Student: The target is a TIGR04076 family protein, with this sequence: MFPERYEVKITVVKRLFHKDLVEKYTENPSGWRPCQKFKEGQEFTVSKDTPWVMPKGFCGWAWADIQKIVWGMARGGPRLFVTCCTDGYRPVIFKLERISDQ

The starting binder is: SKFTKEHREIFLEMLANQFEGHLFMSEEEAEAKARRILNKAGSVDEFLDRAFKAFDENGYVFSDEMKEMYYEDIRDYVNQ

The predicted pose of the binder on its target:
Amino acid sequence: MFPERYEVKITVVKRLFHKDLVEKYTENPSGWRPCQKFKEGQEFTVSKDTPWVMPKGFCGWAWADIQKIVWGMARGGPRLFVTCCTDGYRPVIFKLERISDQ
Amino acid sequence: SKFTKEHREIFLEMLANQFEGHLFMSEEEAEAKARRILNKAGSVDEFLDRAFKAFDENGYVFSDEMKEMYYEDIRDYVNQ
């Protein structure tokens, strides 16, 4: 018998933009804007049966950054966690929630 | 093949996404590489062994803890 597993919800809570770093270190600062792959408030669901599968429409880079946290939560870890992708210019902040079983 | 069609689709998607995220492959390159590994594997363990070797050969080493989670959870999934 396997341990109980949990669905994990990912919510995009902020899209940050470090204008000063973009202006200092990039060749075309005016072409940069906050992350275009996500909208604030956007939600994704990670299946409790396959927590190692990226949800459709997510970002592969951000998934590589957060997957181990999601997977640990699905296995009974923390009920809430806030984390981010590793884009130093325009990080996206994610809220991760372990969904209680009914 | 030893894998069902559903299992093959999920493992292909999972591994391709890992190649994209950790090795910065294009979607096309990642899918092709993942498919070759999946097609050669006769079991879950062989699939994961080959996948981890491919990461090692390309300069990315999963921690022992992460590898253990992959083996445990994917074996469980296939045997349900």

Tutor: All structures and binding outcomes here come from computational predictions, not from measurements.

Student: What does D76E do, in the binder's fourth helix?

Tutor: Predicted binding is essentially unchanged. Asp76 only grazes the target's Arg5, while the longer glutamate rests against the target's Phe2. That contact brings no clear benefit, so the starting design remains the template, the design on which the next edit is made.

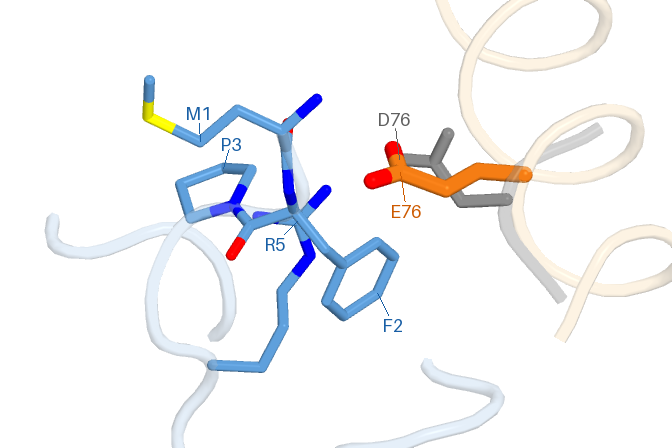
D76E, with the old side chain in gray, the new one in orange, and target residues Met1, Phe2, Pro3 and Arg5 in blue. Only one of the repeated predictions is pictured each time, with dashes for its possible hydrogen bonds; the text follows the consensus of the predictions, so the two can differ.

Student: What about I10W, in the first helix?

Tutor: It is predicted to impair binding severely. Ile10 lies against the target's Trp52, but with tryptophan there the binder has no reliably predicted placement. The large indole may not fit where isoleucine does, though that is an inference. The template keeps Ile10.

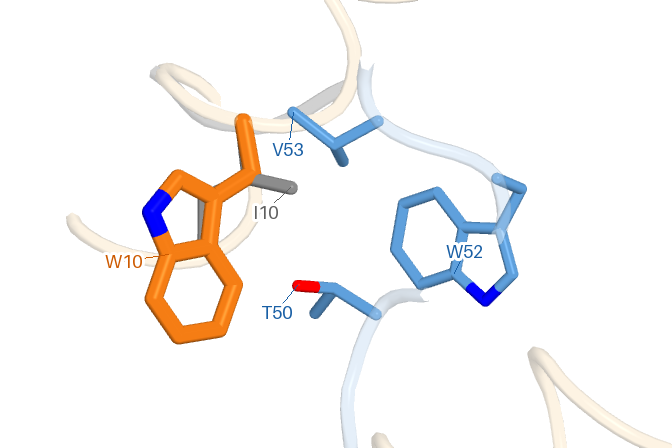
I10W, with the variant overlaid on the template's pose, beside target residues Thr50, Trp52 and Val53.

Student: And N17F, farther along that helix?

Tutor: Predicted binding is reduced, so Asn17 stays. The asparagine touches the target's Met54, which might seem a natural partner for phenylalanine. However, the variant's position on the target is uncertain, leaving no trustworthy contacts to explain the loss.

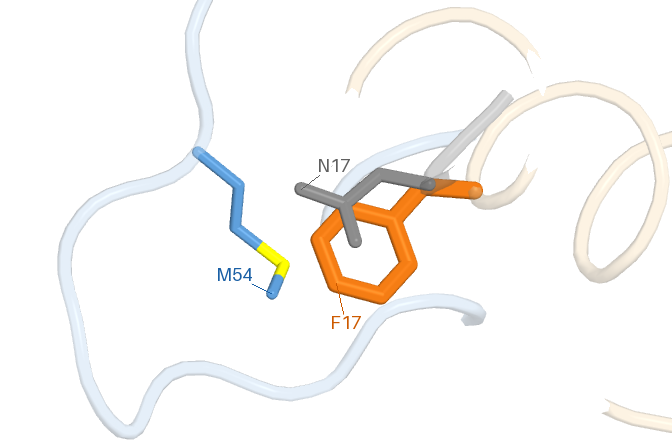
N17F beside the target's Met54.

Student: How does F47L fare, in the third helix?

Tutor: This edit is predicted to be harmless, with no real gain either. Neither phenylalanine nor leucine makes a consistent contact with the target here, which probably explains the indifference. The template keeps Phe47.

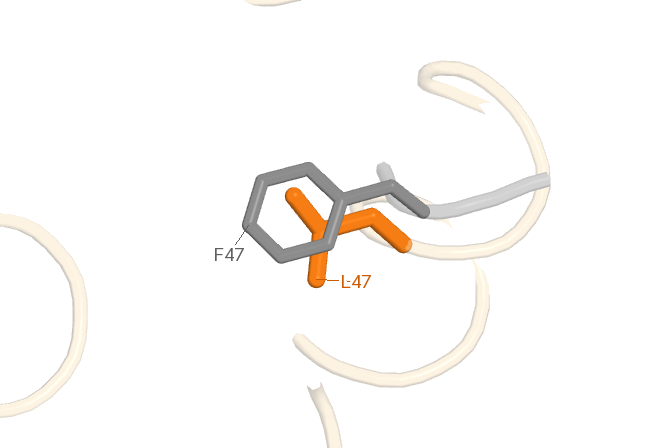
F47L, with no target residue near enough to be drawn.

Student: What happens with M69W, in the fourth helix?

Tutor: It is predicted to improve binding. Met69 rests on the target's Trp71 and Arg75, and tryptophan keeps both partners while also reaching the target's Gly72. Glycine has no side chain, so a broad, flat ring can plausibly settle close to the target helix there and cover more of it. Trp69 enters the template.

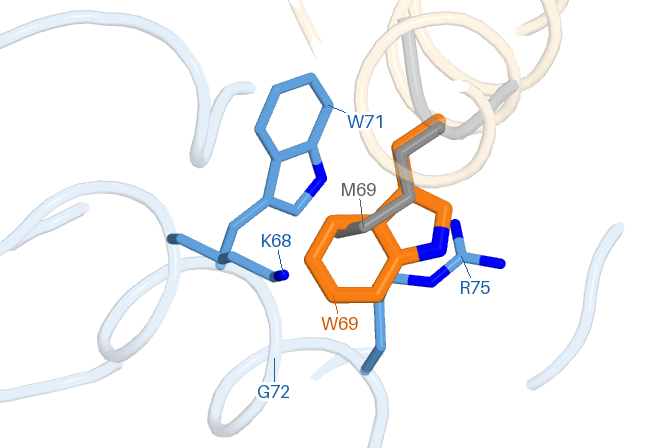
M69W with target residues Lys68, Trp71, Gly72 and Arg75.

Student: On that template, what does I10E do?

Tutor: Predicted binding is reduced. In this template Ile10 touches the target's Thr50, Trp52 and Val53, whereas glutamate retains only Val53. The binder's Phe11 also loses its contact with the target's Trp52, although the binder's Asp73 gains one. A charged group seems poorly suited to this largely nonpolar loop patch. Together with I10W, this suggests that both greasiness and moderate size matter, and Ile10 stays.

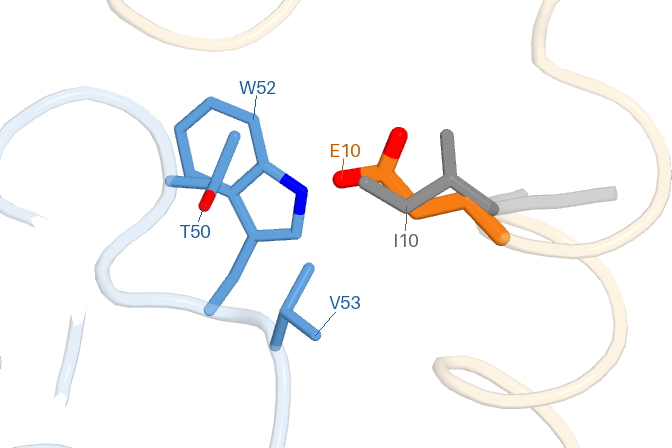
I10E with target residues Thr50, Trp52 and Val53.

Student: What if the binder's tryptophan becomes leucine, in W69L?

Tutor: That is predicted to diminish binding. Leucine still meets the target's Trp71 and Arg75 but no longer reaches Gly72. A salt bridge appears between the binder's Asp76 and the target's Arg5, yet it apparently cannot make up for the lost coverage. The template keeps Trp69.

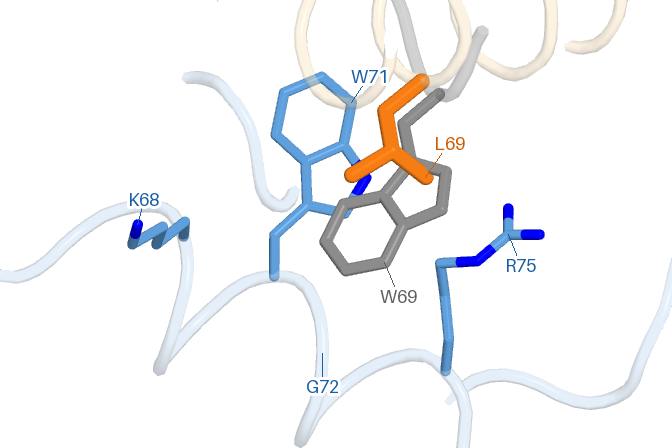
W69L with target residues Lys68, Trp71, Gly72 and Arg75.

Student: How about I74Y, also in the fourth helix?

Tutor: It is predicted to be very harmful, and Ile74 is retained. Both isoleucine and tyrosine contact the target's Trp52, so the contacts alone don't explain the drop. Perhaps a longer, rigid side chain with a polar tip is hard to accommodate here.

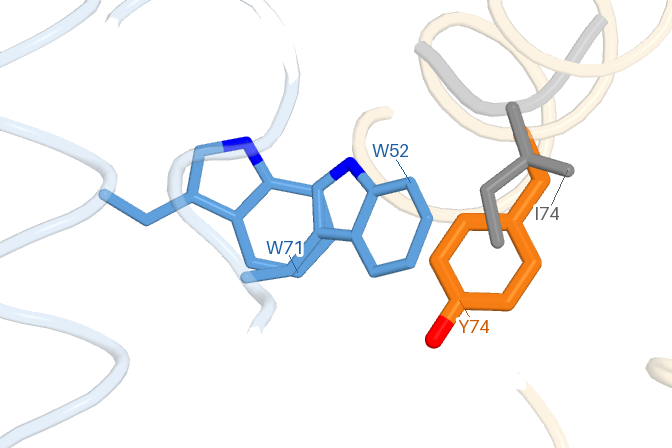
I74Y near target residues Trp52 and Trp71.

Student: Y70F removes a hydroxyl from the same helix. What follows?

Tutor: Predicted binding is improved. Tyr70 hydrogen-bonds to the target's Gln67 and leans on the target's Trp71. Phenylalanine keeps the ring contact and gives up the hydrogen bond, but Gln67 finds other partners: the binder's His22 now hydrogen-bonds to it, and the binder's Met66 nestles against it. Removing the hydroxyl may allow a better arrangement around that glutamine, so a lost bond should be judged along with its neighbors. Phe70 joins Trp69 in the template.

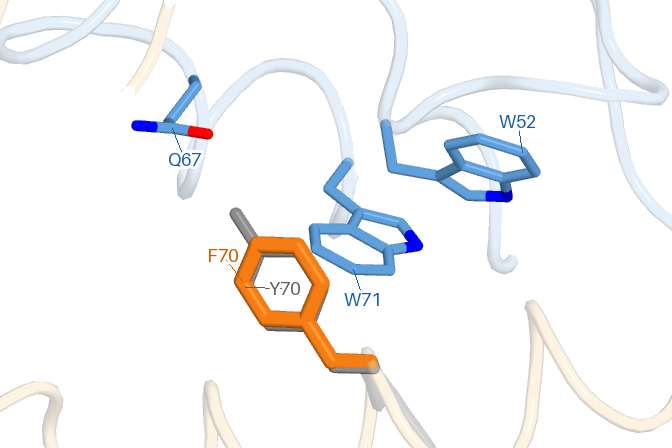
Y70F with target residues Trp52, Gln67 and Trp71.

Student: What does H22M do, back in the first helix?

Tutor: This edit is predicted to impair binding. His22 touches the target's Ala64 and hydrogen-bonds to its Gln67. Methionine preserves the Ala64 contact but loses the hydrogen bond, which suggests that histidine's polar ring contributes more than bulk. His22 stays.

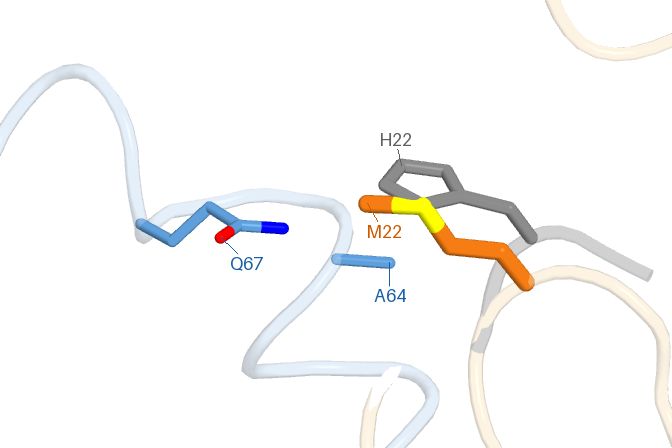
H22M with target residues Ala64 and Gln67.

Student: And I74L?

Tutor: Predicted binding stays about the same. Leucine sits against the target's Trp52 just as isoleucine does. The two are nonpolar and equal in size, and the different branching appears to be tolerated. With no clear gain, the template keeps Ile74.

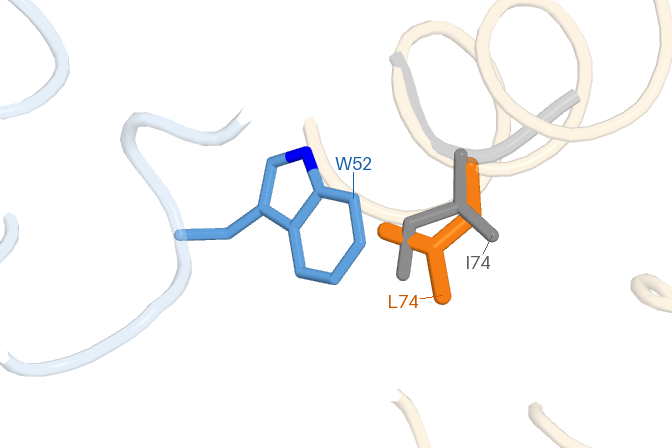
I74L beside the target's Trp52.

Student: What comes of Y77N, toward the end of the fourth helix?

Tutor: Predicted binding is sharply reduced. Tyr77 spans the target's Thr50 and Trp52, while the shorter asparagine touches only Trp52. The aromatic ring probably provides a broad cover for this loop that a small amide cannot match. Tyr77 is kept.

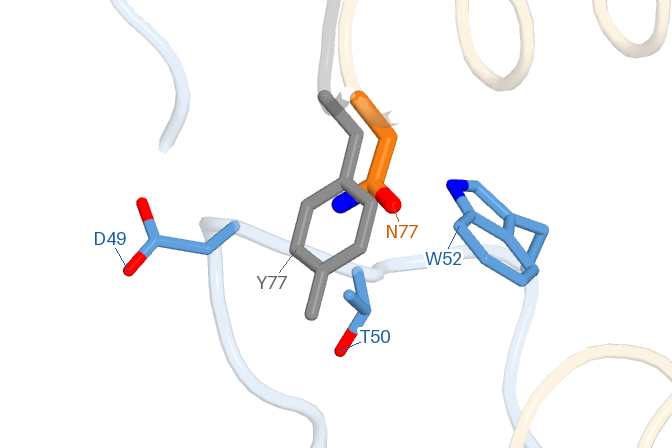
Y77N with target residues Asp49, Thr50 and Trp52.

Student: How does F11L turn out, in the first helix?

Tutor: It is predicted to be roughly neutral. Leucine maintains the contact that Phe11 makes with the target's Trp52, so a nonpolar side chain without a ring seems sufficient at this position. The edit is not carried forward.

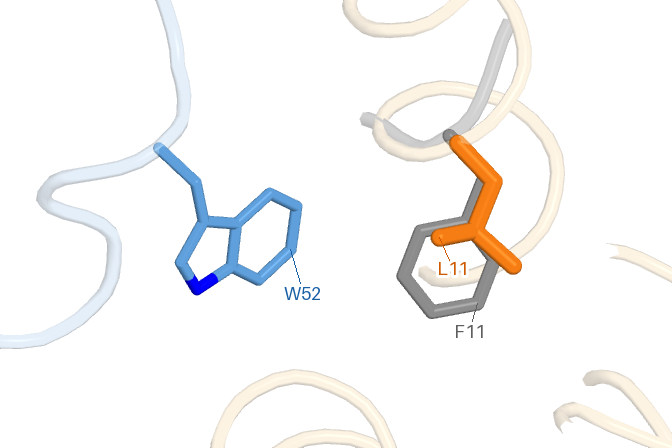
F11L beside the target's Trp52.

Student: What about I74E?

Tutor: It is predicted to diminish binding greatly. Ile74 lies against the target's Trp52, whereas the glutamate variant cannot be placed on the target with confidence. Burying a charge beside that ring would plausibly be costly. Taken with the tyrosine and leucine variants, this points to a need for a medium-sized aliphatic side chain, and Ile74 remains.

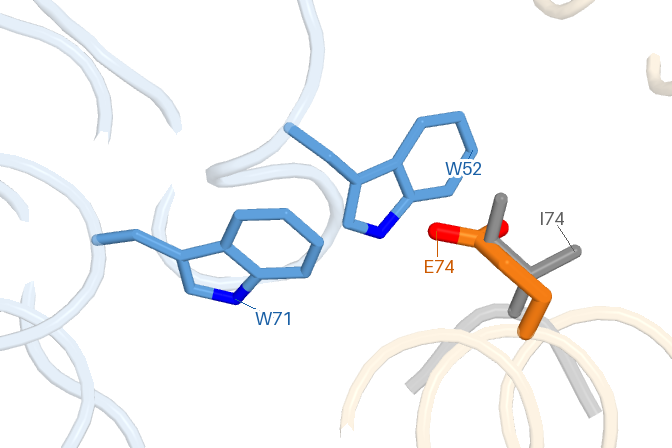
I74E, with the variant overlaid on the template's pose, near target residues Trp52 and Trp71.

Student: W69M restores the original methionine, now alongside Phe70. What is the result?

Tutor: The reversal is predicted to be harmful. In this template Trp69 covers the target's Lys68, Trp71, Gly72 and Arg75, and methionine reaches only Trp71 and Arg75. As with leucine, the smaller side chain covers less of the target helix, supporting the idea that the indole's breadth matters. Trp69 stays.

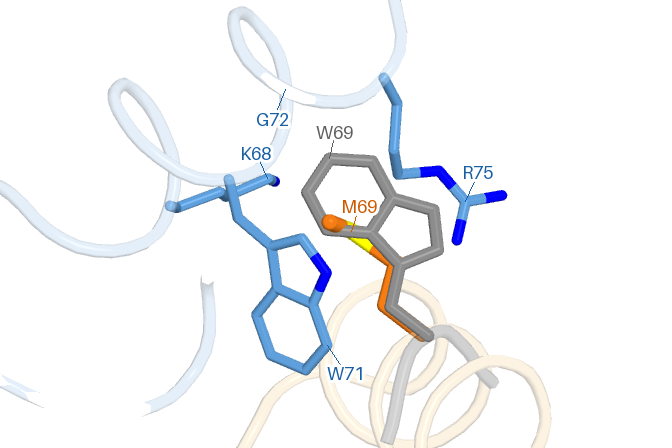
W69M with target residues Lys68, Trp71, Gly72 and Arg75.

Student: What does D76I do?

Tutor: It is predicted to boost binding. In this template Asp76 touches the target's Phe2, and isoleucine contacts both Phe2 and its neighbor Pro3. The binder's Glu72 also gains a salt bridge with the target's Arg5. Glutamate at position 76 reached Phe2 in the starting background without benefit, so nonpolar character may suit this patch, although the new salt bridge could contribute too. Ile76 enters the template.

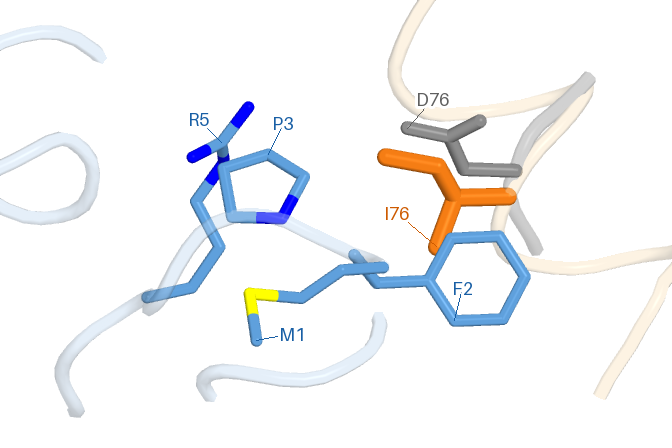
D76I with target residues Met1, Phe2, Pro3 and Arg5.

Student: Which design comes out best overall?

Tutor: The one carrying M69W, Y70F and D76I. Its predicted binding is greatly improved over the start, and its interface is modelled with confidence. Its sequence is: SKFTKEHREIFLEMLANQFEGHLFMSEEEAEAKARRILNKAGSVDEFLDRAFKAFDENGYVFSDEMKEWFYEDIRIYVNQ

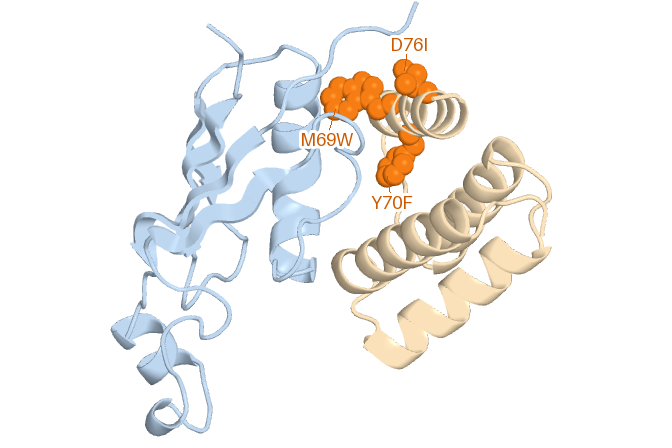
The whole final complex, with the target in pale blue, the binder in pale orange, and side chains that differ from the start as orange spheres.

Student: So what does this target want from a binder?

Tutor: The predictions favor an interface carried by the binder's first and fourth helices. Around the target's Trp52 loop, they favor medium-sized aliphatic residues at binder positions 10 and 74, phenylalanine or leucine at 11, and the broad ring of Tyr77. The binder's Met14 also touches Trp52, and its Asn17 is preferred over phenylalanine beside the target's Met54.

Along the target helix bearing Gln67 and Trp71, they favor tryptophan at binder position 69, phenylalanine at 70, and histidine at 22 as a hydrogen-bond partner for Gln67. Beside the target's Phe2 and Pro3, they favor nonpolar isoleucine at binder position 76.

Polar contacts surround these patches in the final model. The binder's Glu72 and Asp73 pair with the target's Arg5 and Arg75, its Glu13 and Glu65 pair with the target's Lys56 and Lys68 respectively, and its Gln18 hydrogen-bonds to the target's Gln67. No variant tests those binder positions, so their individual worth is unknown.

The predictions argue against a negative charge or a bulky ring at binder positions 10 and 74, smaller side chains at 69 and 77, and the loss of the hydrogen-bonding group at 22.